Nanobody substitutions against a Brachybacterium DUF6036 family nucleotidyltransferase

Target sequence: MSLCHRQNGVYAEGVHIDTAIYLPKGWRDRLISWPLRSSEPADPRFLDPYDLAISKLGVAREKDVEFVAALISQDLLVLDVLQERVALLPDEHAEVRRRVTSFLRSCRHW

Starting nanobody, numbered sequentially along the chain: QVQLVETGGGLVQPGGSLRLSCTASGFRFGLYYSTWYRQAPGKQRELVAVIIDVYGLINYTDSVRGRFTISRDNTKNMVYLQMNSLKPEDTAVYYCNVYNNSSWGQGTQVTVSS

Modelled complex:
Amino acid sequence: MSLCHRQNGVYAEGVHIDTAIYLPKGWRDRLISWPLRSSEPADPRFLDPYDLAISKLGVAREKDVEFVAALISQDLLVLDVLQERVALLPDEHAEVRRRVTSFLRSCRHW
Amino acid sequence: QVQLVETGGGLVQPGGSLRLSCTASGFRFGLYYSTWYRQAPGKQRELVAVIIDVYGLINYTDSVRGRFTISRDNTKNMVYLQMNSLKPEDTAVYYCNVYNNSSWGQGTQVTVSS
Repeated sequence: MSLCHRQNGVYAEGVHIDTAIYLPKGWRDRLISWPLRSSEPADPRFLDPYDLAISKLGVAREKDVEFVAALISQDLLVLDVLQERVALLPDEHAEVRRRVTSFLRSCRHW
Repeated sequence: QVQLVETGGGLVQPGGSLRLSCTASGFRFGLYYSTWYRQAPGKQRELVAVIIDVYGLINYTDSVRGRFTISRDNTKNMVYLQMNSLKPEDTAVYYCNVYNNSSWGQGTQVTVSS
């Protein structure tokens, strides 16, 4: 928490793993550990940015789409990797997987 | 295979400044997680700075906070470490790294001495 506000970066809303709905297979193995001082009581984990982006595109609120679009435009996320990641959404989210795949294809014409 | 090349080290007086550069190649995911480590003779390699751009998160080890600044240019696959107000205890070989990579470059020597 205190780490999130030292630069002009947006504080990532704590992605509590329990609140993310559309998570690609293997997301647990891709969690990013944040270095902590020895006195911290918890070891915060963050979703891999590609898993975060797929989850946000699954929810598809206007702000979520804008967030991901900004990351693509800044070359922080690569479209080819996003396409690979969306394919890992479980079959219970097949409709979402199809919709997000189509959205990402449309981004290539920007 | 990820290739990491650190440059920009040198000999500098206490209070001086250096800017280190790291070129990463063979990496396809973008540089959304980047680190700088350093290793002084006879000591273990220690984390100096970390940046996770997607989350807007930057952190430093306490001994460099306020003096060092990590930054990067993802379009050039470059990571930087601006080091100001250098002290003799900053003398070390500096290494960059990226997420989920276990190999290291050759590093760049920083020597702070009068």

All structures here were computed rather than measured, so each effect on binding is a prediction.

1. Computationally, the binder carrying G30E bound unfavorably compared with the template, at this point the starting nanobody. G30, in CDR1, had only grazed target Y50, L76 and V78, and with glutamate there the mutant could not be placed reliably on the target. A larger side chain may have crowded this spot or cost the loop the backbone freedom of glycine. G30 stayed.

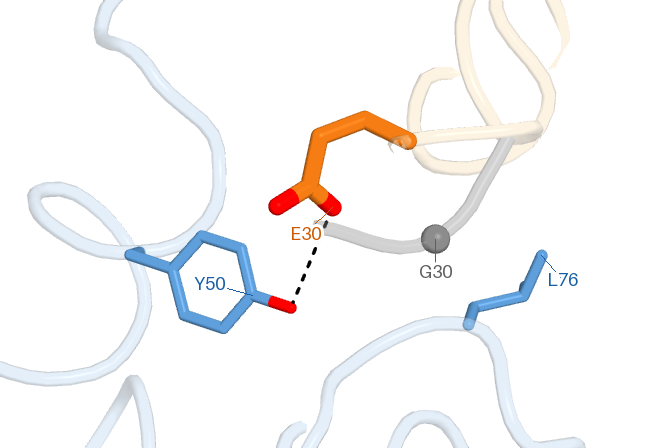
G30E beside target Y50 and L76, with the old side chain in gray, the new one in orange and target residues in blue. The close-ups each come from a single predicted structure, whose polar contacts are dashed; the text counts only contacts that most of the models share.

2. The D53S mutant was predicted to bind more avidly than the template. In CDR2, serine packed against target L76 as aspartate had. Binder R72, in the framework, gained a hydrogen bond to the backbone of target Q74, while binder V50 lost its packing on target W34. A small neutral side chain probably suited the hydrophobic leucine better than a carboxylate, which is costly to shield from water. This mutant became the template.

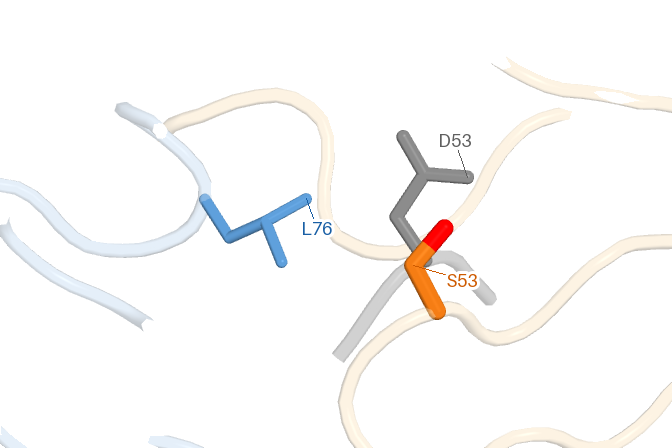
D53S beside target L76.

3. With G56Y, predicted binding matched that of the template. Neither glycine nor tyrosine at this CDR2 position kept a steady contact with the target, although binder L47 picked up packing on target P35. The position seemed to have room for a ring but little for it to grip. The substitution was not kept.

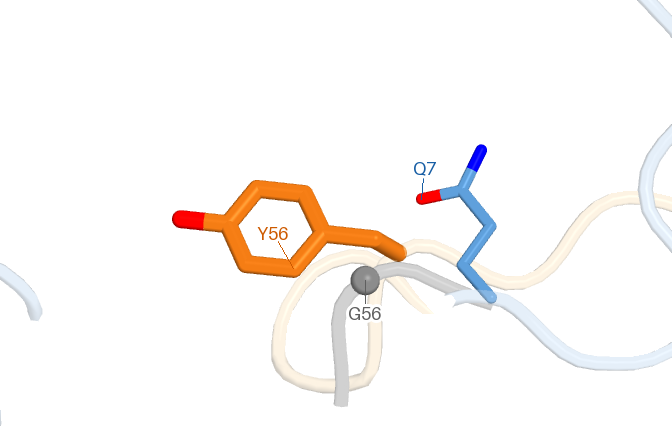
G56Y with target Q7.

4. G30L was tried, and modeled binding dropped sharply. Glycine had lain lightly against target Y50, D75, L76 and V78, whereas leucine made no lasting contact. Neighboring binder F29 lost its backbone hydrogen bond to target Y50 and its packing on target V81. Binder L47 also came off target L36, though binder V50 regained target W34. Since an uncharged replacement also did harm, side-chain bulk or a changed CDR1 shape was the likelier cause. The template kept G30.

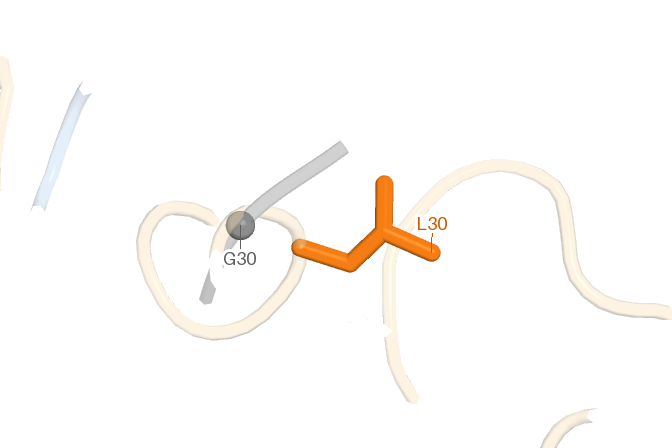
G30L, with the old binder laid onto the new pose and no target residue near enough to draw.

5. The Y32W mutant was computed to bind the target better. The CDR1 tyrosine had packed on target P49 and Y50. Tryptophan kept P49, left Y50 and reached target I32, L76 and L77. The backbones of binder L31 and W32 both formed hydrogen bonds with the backbone of target L76, while binder F29 stopped packing on target Y50. The broader indole ring probably filled this hydrophobic patch more fully and seated CDR1 against the target loop. Y32W joined D53S in the template.

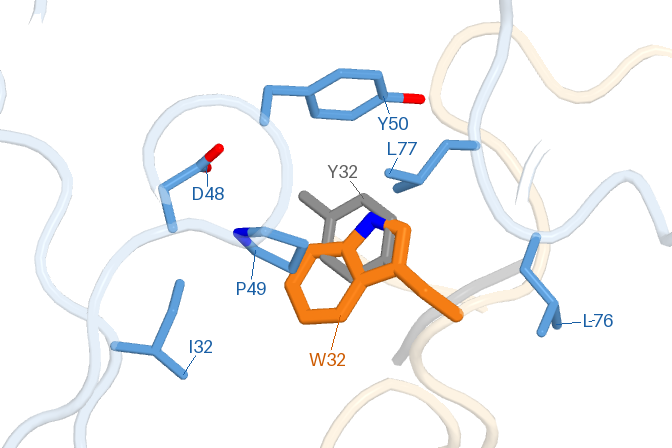
Y32W among target I32, P49, Y50, L76 and L77.

6. G30Y in the binder weakened predicted binding. Tyrosine found no steady partner where glycine had brushed target Y50, D75, L76 and V78. The backbone hydrogen bonds from binder F29 to target Y50 and from binder L31 to target D75 and L76 disappeared. Glycine's value therefore seemed to lie in letting its neighbors approach the target closely, and it was retained.

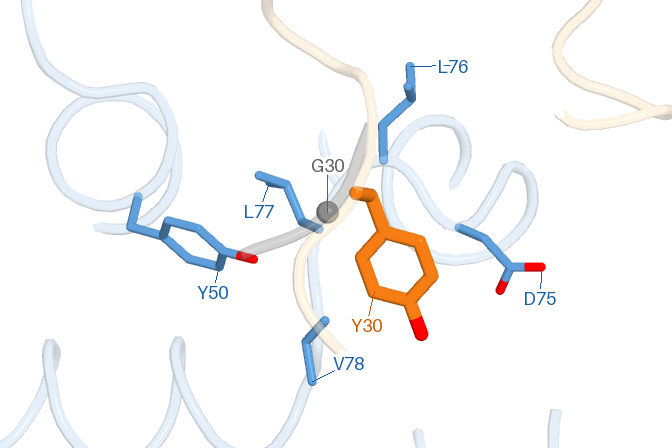
G30Y with target Y50, D75, L76, L77 and V78.

7. In the models, the binder carrying Y55W bound comparably to the template. Y55, in CDR2, had packed on target F46 and L52 and formed a hydrogen bond to the backbone of target L47. Tryptophan preserved all of this and added packing on L47. Both side chains pair a flat aromatic face with a hydrogen-bond donor, which may explain why either would serve. Y55 stayed.

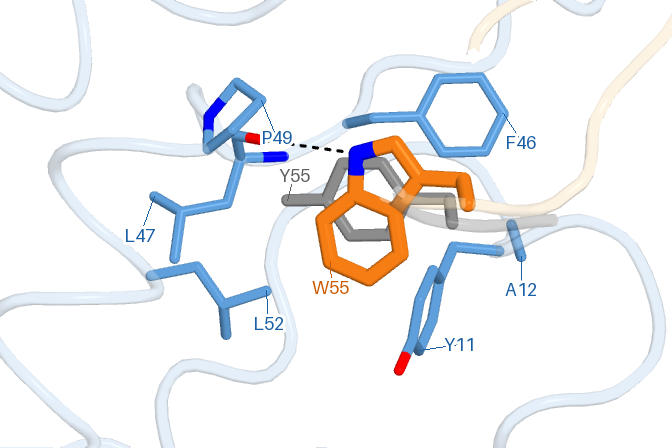
Y55W with target F46, L47, P49 and L52.

8. G30L, this time on the template containing W32, was predicted to bind far less avidly. Leucine again kept none of glycine's light contacts, and binder F29 and L31 lost the same backbone hydrogen bonds as with G30Y. The tryptophan nearby had evidently not made position 30 tolerant of a side chain. The template was unchanged.

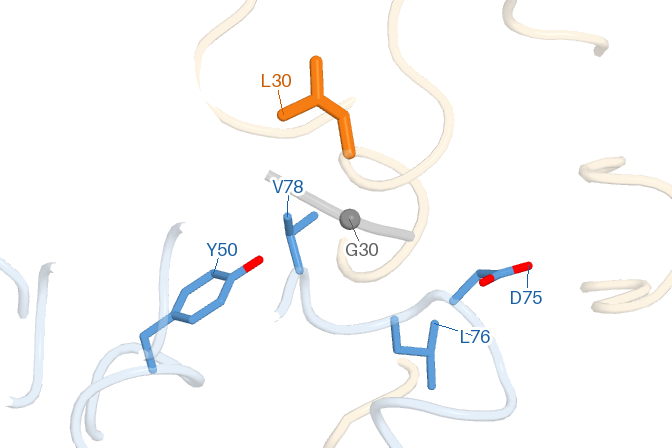
G30L with target Y50, D75, L76 and V78.

9. The pair V54I+G56D stood level with the template in predicted binding. In CDR2, isoleucine kept valine's packing on target P49 and L71 and extended to target L77. Aspartate had no steady contact where glycine had just reached target A12. Elsewhere, binder L31 packed on target D75 and binder V50 on target W34. The added packing brought no net gain, though the paired changes could have offset each other. Neither was carried forward.

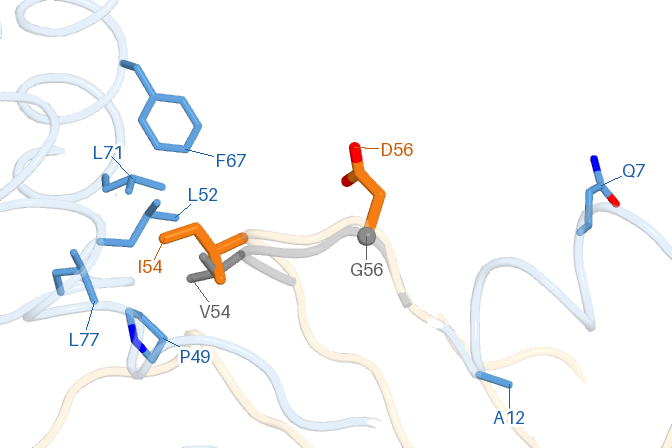
V54I+G56D with target A12, P49, L71 and L77.

10. When L57H was tried, modeled binding held steady. The CDR2 leucine had packed on target W34 and F46, and histidine kept only W34. Binder N59 lost its packing on target W34 and its hydrogen bond to the backbone of target P35, while binder Y33 gained packing on P35. This part of the interface appeared able to trade contacts at little cost. L57 remained.

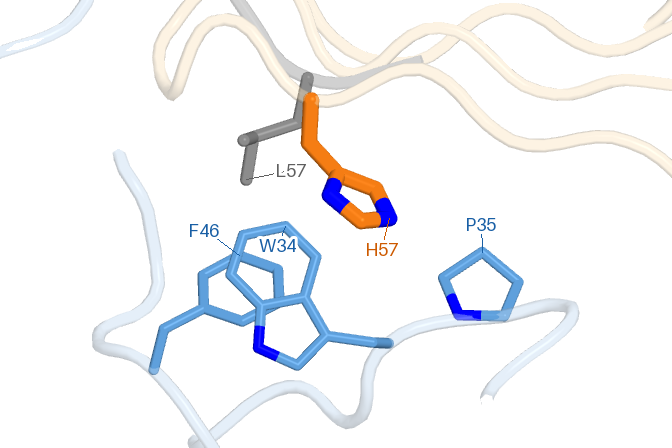
L57H with target W34, P35 and F46.

11. The Y55V mutant was computed to bind much worse. Tyrosine had supplied packing on target F46 and L52 and the hydrogen bond to the target L47 backbone, and without it no dependable binding arrangement emerged. Valine is hydrophobic, but it is short and has no side-chain donor, so it probably could replace neither function. It was discarded.

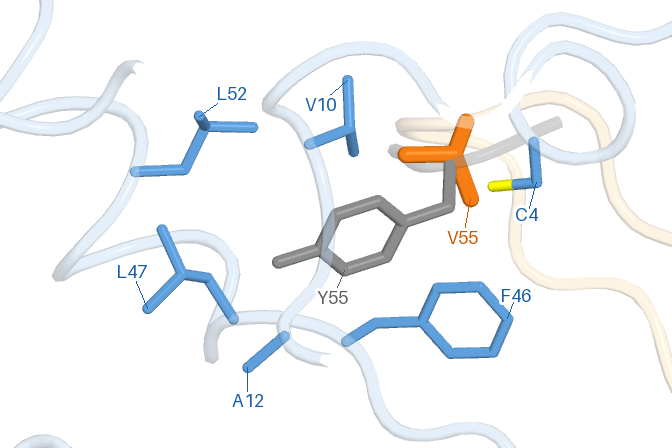
Y55V with target A12, F46, L47 and L52.

12. Y33N in the binder greatly weakened predicted binding. Y33, in CDR1, had made only a glancing contact with target P35, yet the asparagine mutant had no well-defined position on the target. That contact did not explain so large a loss. The ring may have supported the binder's own structure next to W32, and it was kept.

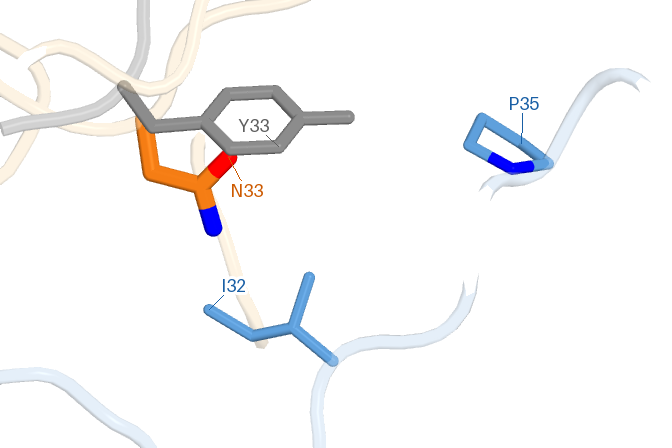
Y33N with target I32 and P35.

13. Computationally, the I51N mutant compared unfavorably with the template. Neither residue at this CDR2 position touched the target steadily. Even so, binder L31 and W32 lost their backbone hydrogen bonds to the target's D75–L76 stretch, while binder L47 gained packing on target P35. This isoleucine usually points into a nanobody's core, so a polar replacement may have unsettled the loops from beneath. I51 stayed.

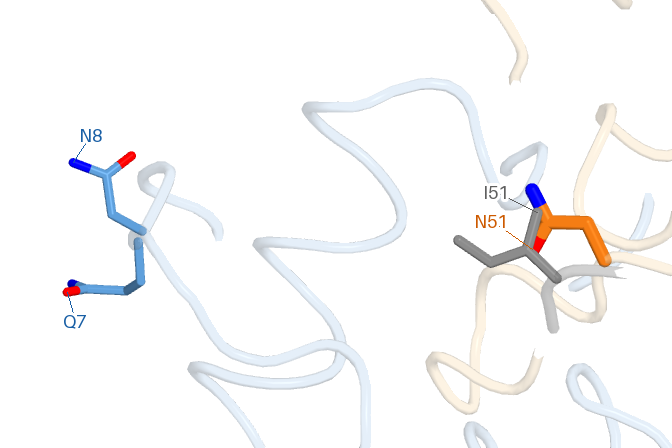
I51N with target Q7 and N8.

14. The R28K+V50S mutant was expected to bind more avidly than the template. In CDR1, R28 had formed a salt bridge with target E84 in the starting design, but by now only skimmed target V78, V81 and E84. Lysine skimmed V78 and V81. In CDR2, V50 had packed on target P35, whereas serine lightly touched target W34. Binder F27 gained packing on target V78, and binder L31 on target D75 and L76. Binder L47 and N59 left target L36, and N59 lost its hydrogen bond to the target P35 backbone. Closer CDR1 packing may have outweighed these losses, but neither substitution could be credited alone. Both entered the template.

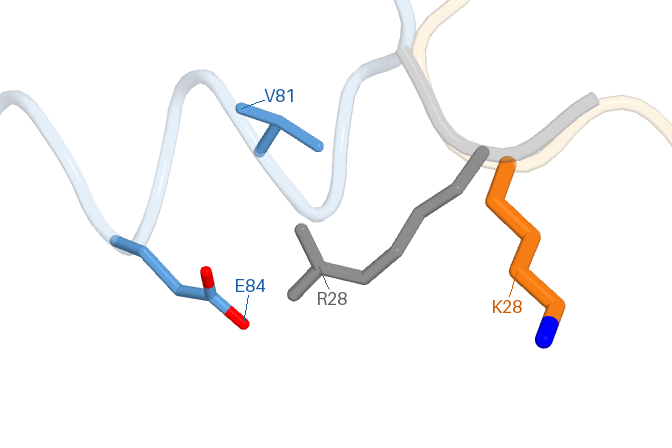
R28K with target V81 and E84.

15. Y55K fell far short of the template in predicted binding. Tyrosine now packed on target E13, G14, F46, L47 and L52 and still bonded to the L47 backbone. The lysine mutant could not be positioned with confidence. Lysine has length and can donate hydrogen bonds, but its flexible, charged side chain was probably a poor replacement for a ring among these mostly nonpolar residues. Y55 was retained.

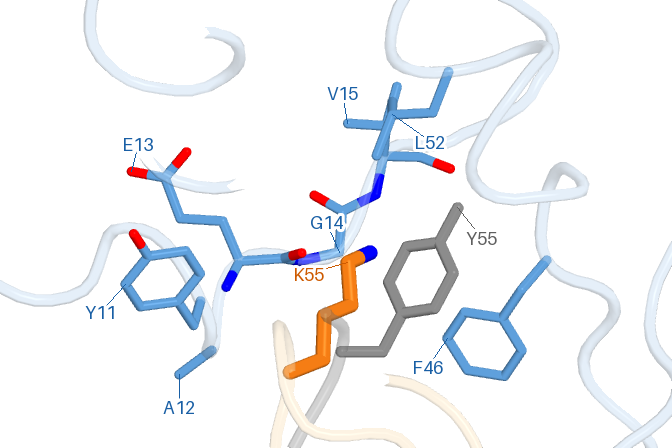
Y55K, laid onto the earlier design's pose, with target E13, G14, F46 and L52.

16. Y55G was tried, and modeled binding dropped steeply. Removing the side chain took away the means to pack between target E13, G14, F46 and L52 or to reach the target L47 backbone, and no convincing complex was obtained. Together with the valine, lysine and tryptophan results, this suggested that position 55 was an aromatic anchor. The tyrosine stayed.

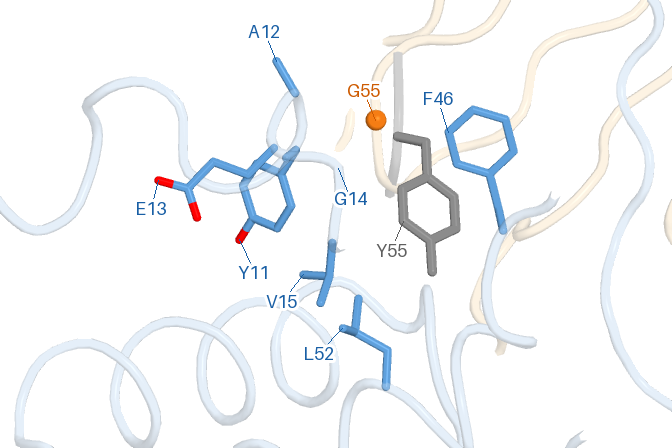
Y55G, laid onto the earlier design's pose, with target E13, G14, F46 and L52.

17. The K28M mutant was predicted to bind far worse. Lysine had only brushed target V78 and V81, and methionine made no steady contact. Binder F27 came off target D75 and V78, and binder L31 stopped packing on D75. New packing of binder S50 on target W34 and binder Y99 on target I32 did not compensate. The positive charge shared by arginine and lysine may have helped orient CDR1 near the acidic target residues D75 and E84, although lysine showed no salt bridge. K28 was kept.

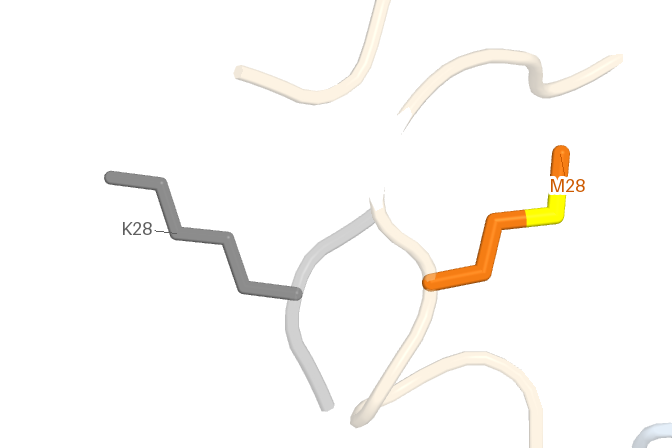
K28M, with the old binder laid onto the new pose and no target residue near enough to draw.

The best design overall was mutant 14, carrying R28K+Y32W+V50S+D53S. It was predicted to bind far better than the starting nanobody, with a confidently modeled interface.

Final sequence: QVQLVETGGGLVQPGGSLRLSCTASGFKFGLWYSTWYRQAPGKQRELVASIISVYGLINYTDSVRGRFTISRDNTKNMVYLQMNSLKPEDTAVYYCNVYNNSSWGQGTQVTVSS

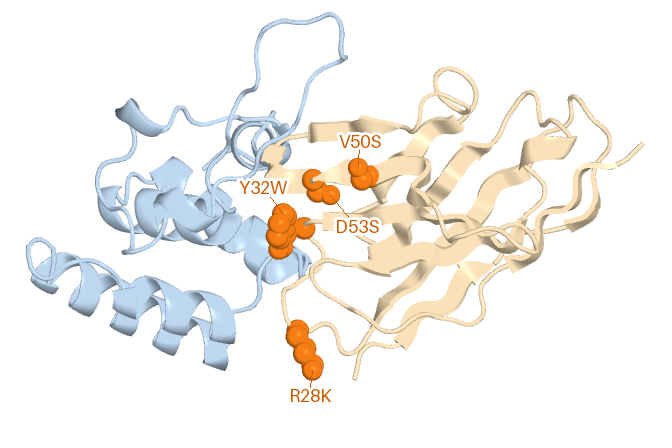
The final complex, with the target in pale blue, the binder in pale orange and side chains that differ from the start as orange spheres.

The predictions favored large aromatic side chains at binder positions 32 and 55. Tryptophan at 32 covered target I32, P49, L76 and L77. Tyrosine or tryptophan at 55 packed on target F46 and L52 and bonded to the target L47 backbone. Around them, nonpolar binder residues met nonpolar target surface: V54 on P49 and L71, I52 on I32 and W34, and L57 on W34 and F46. Beside target L76, serine was preferred to aspartate at binder position 53.

They also favored a CDR1 lying close enough for binder F29, L31 and W32 to make backbone hydrogen bonds with target Y50, D75 and L76. This went with glycine at 30 and a positive residue at 28, with binder F27 packing on target D75 and V78. In the final model, framework N74 and N77 added hydrogen bonds to target Q74 and D75, respectively.

Binder positions 56 and 57 appeared tolerant of the changes tried. The changes to avoid, by these predictions, were a side chain at 30, a non-aromatic residue at 55, methionine at 28, and asparagine in place of Y33 or I51, both of which mattered despite little direct contact with the target.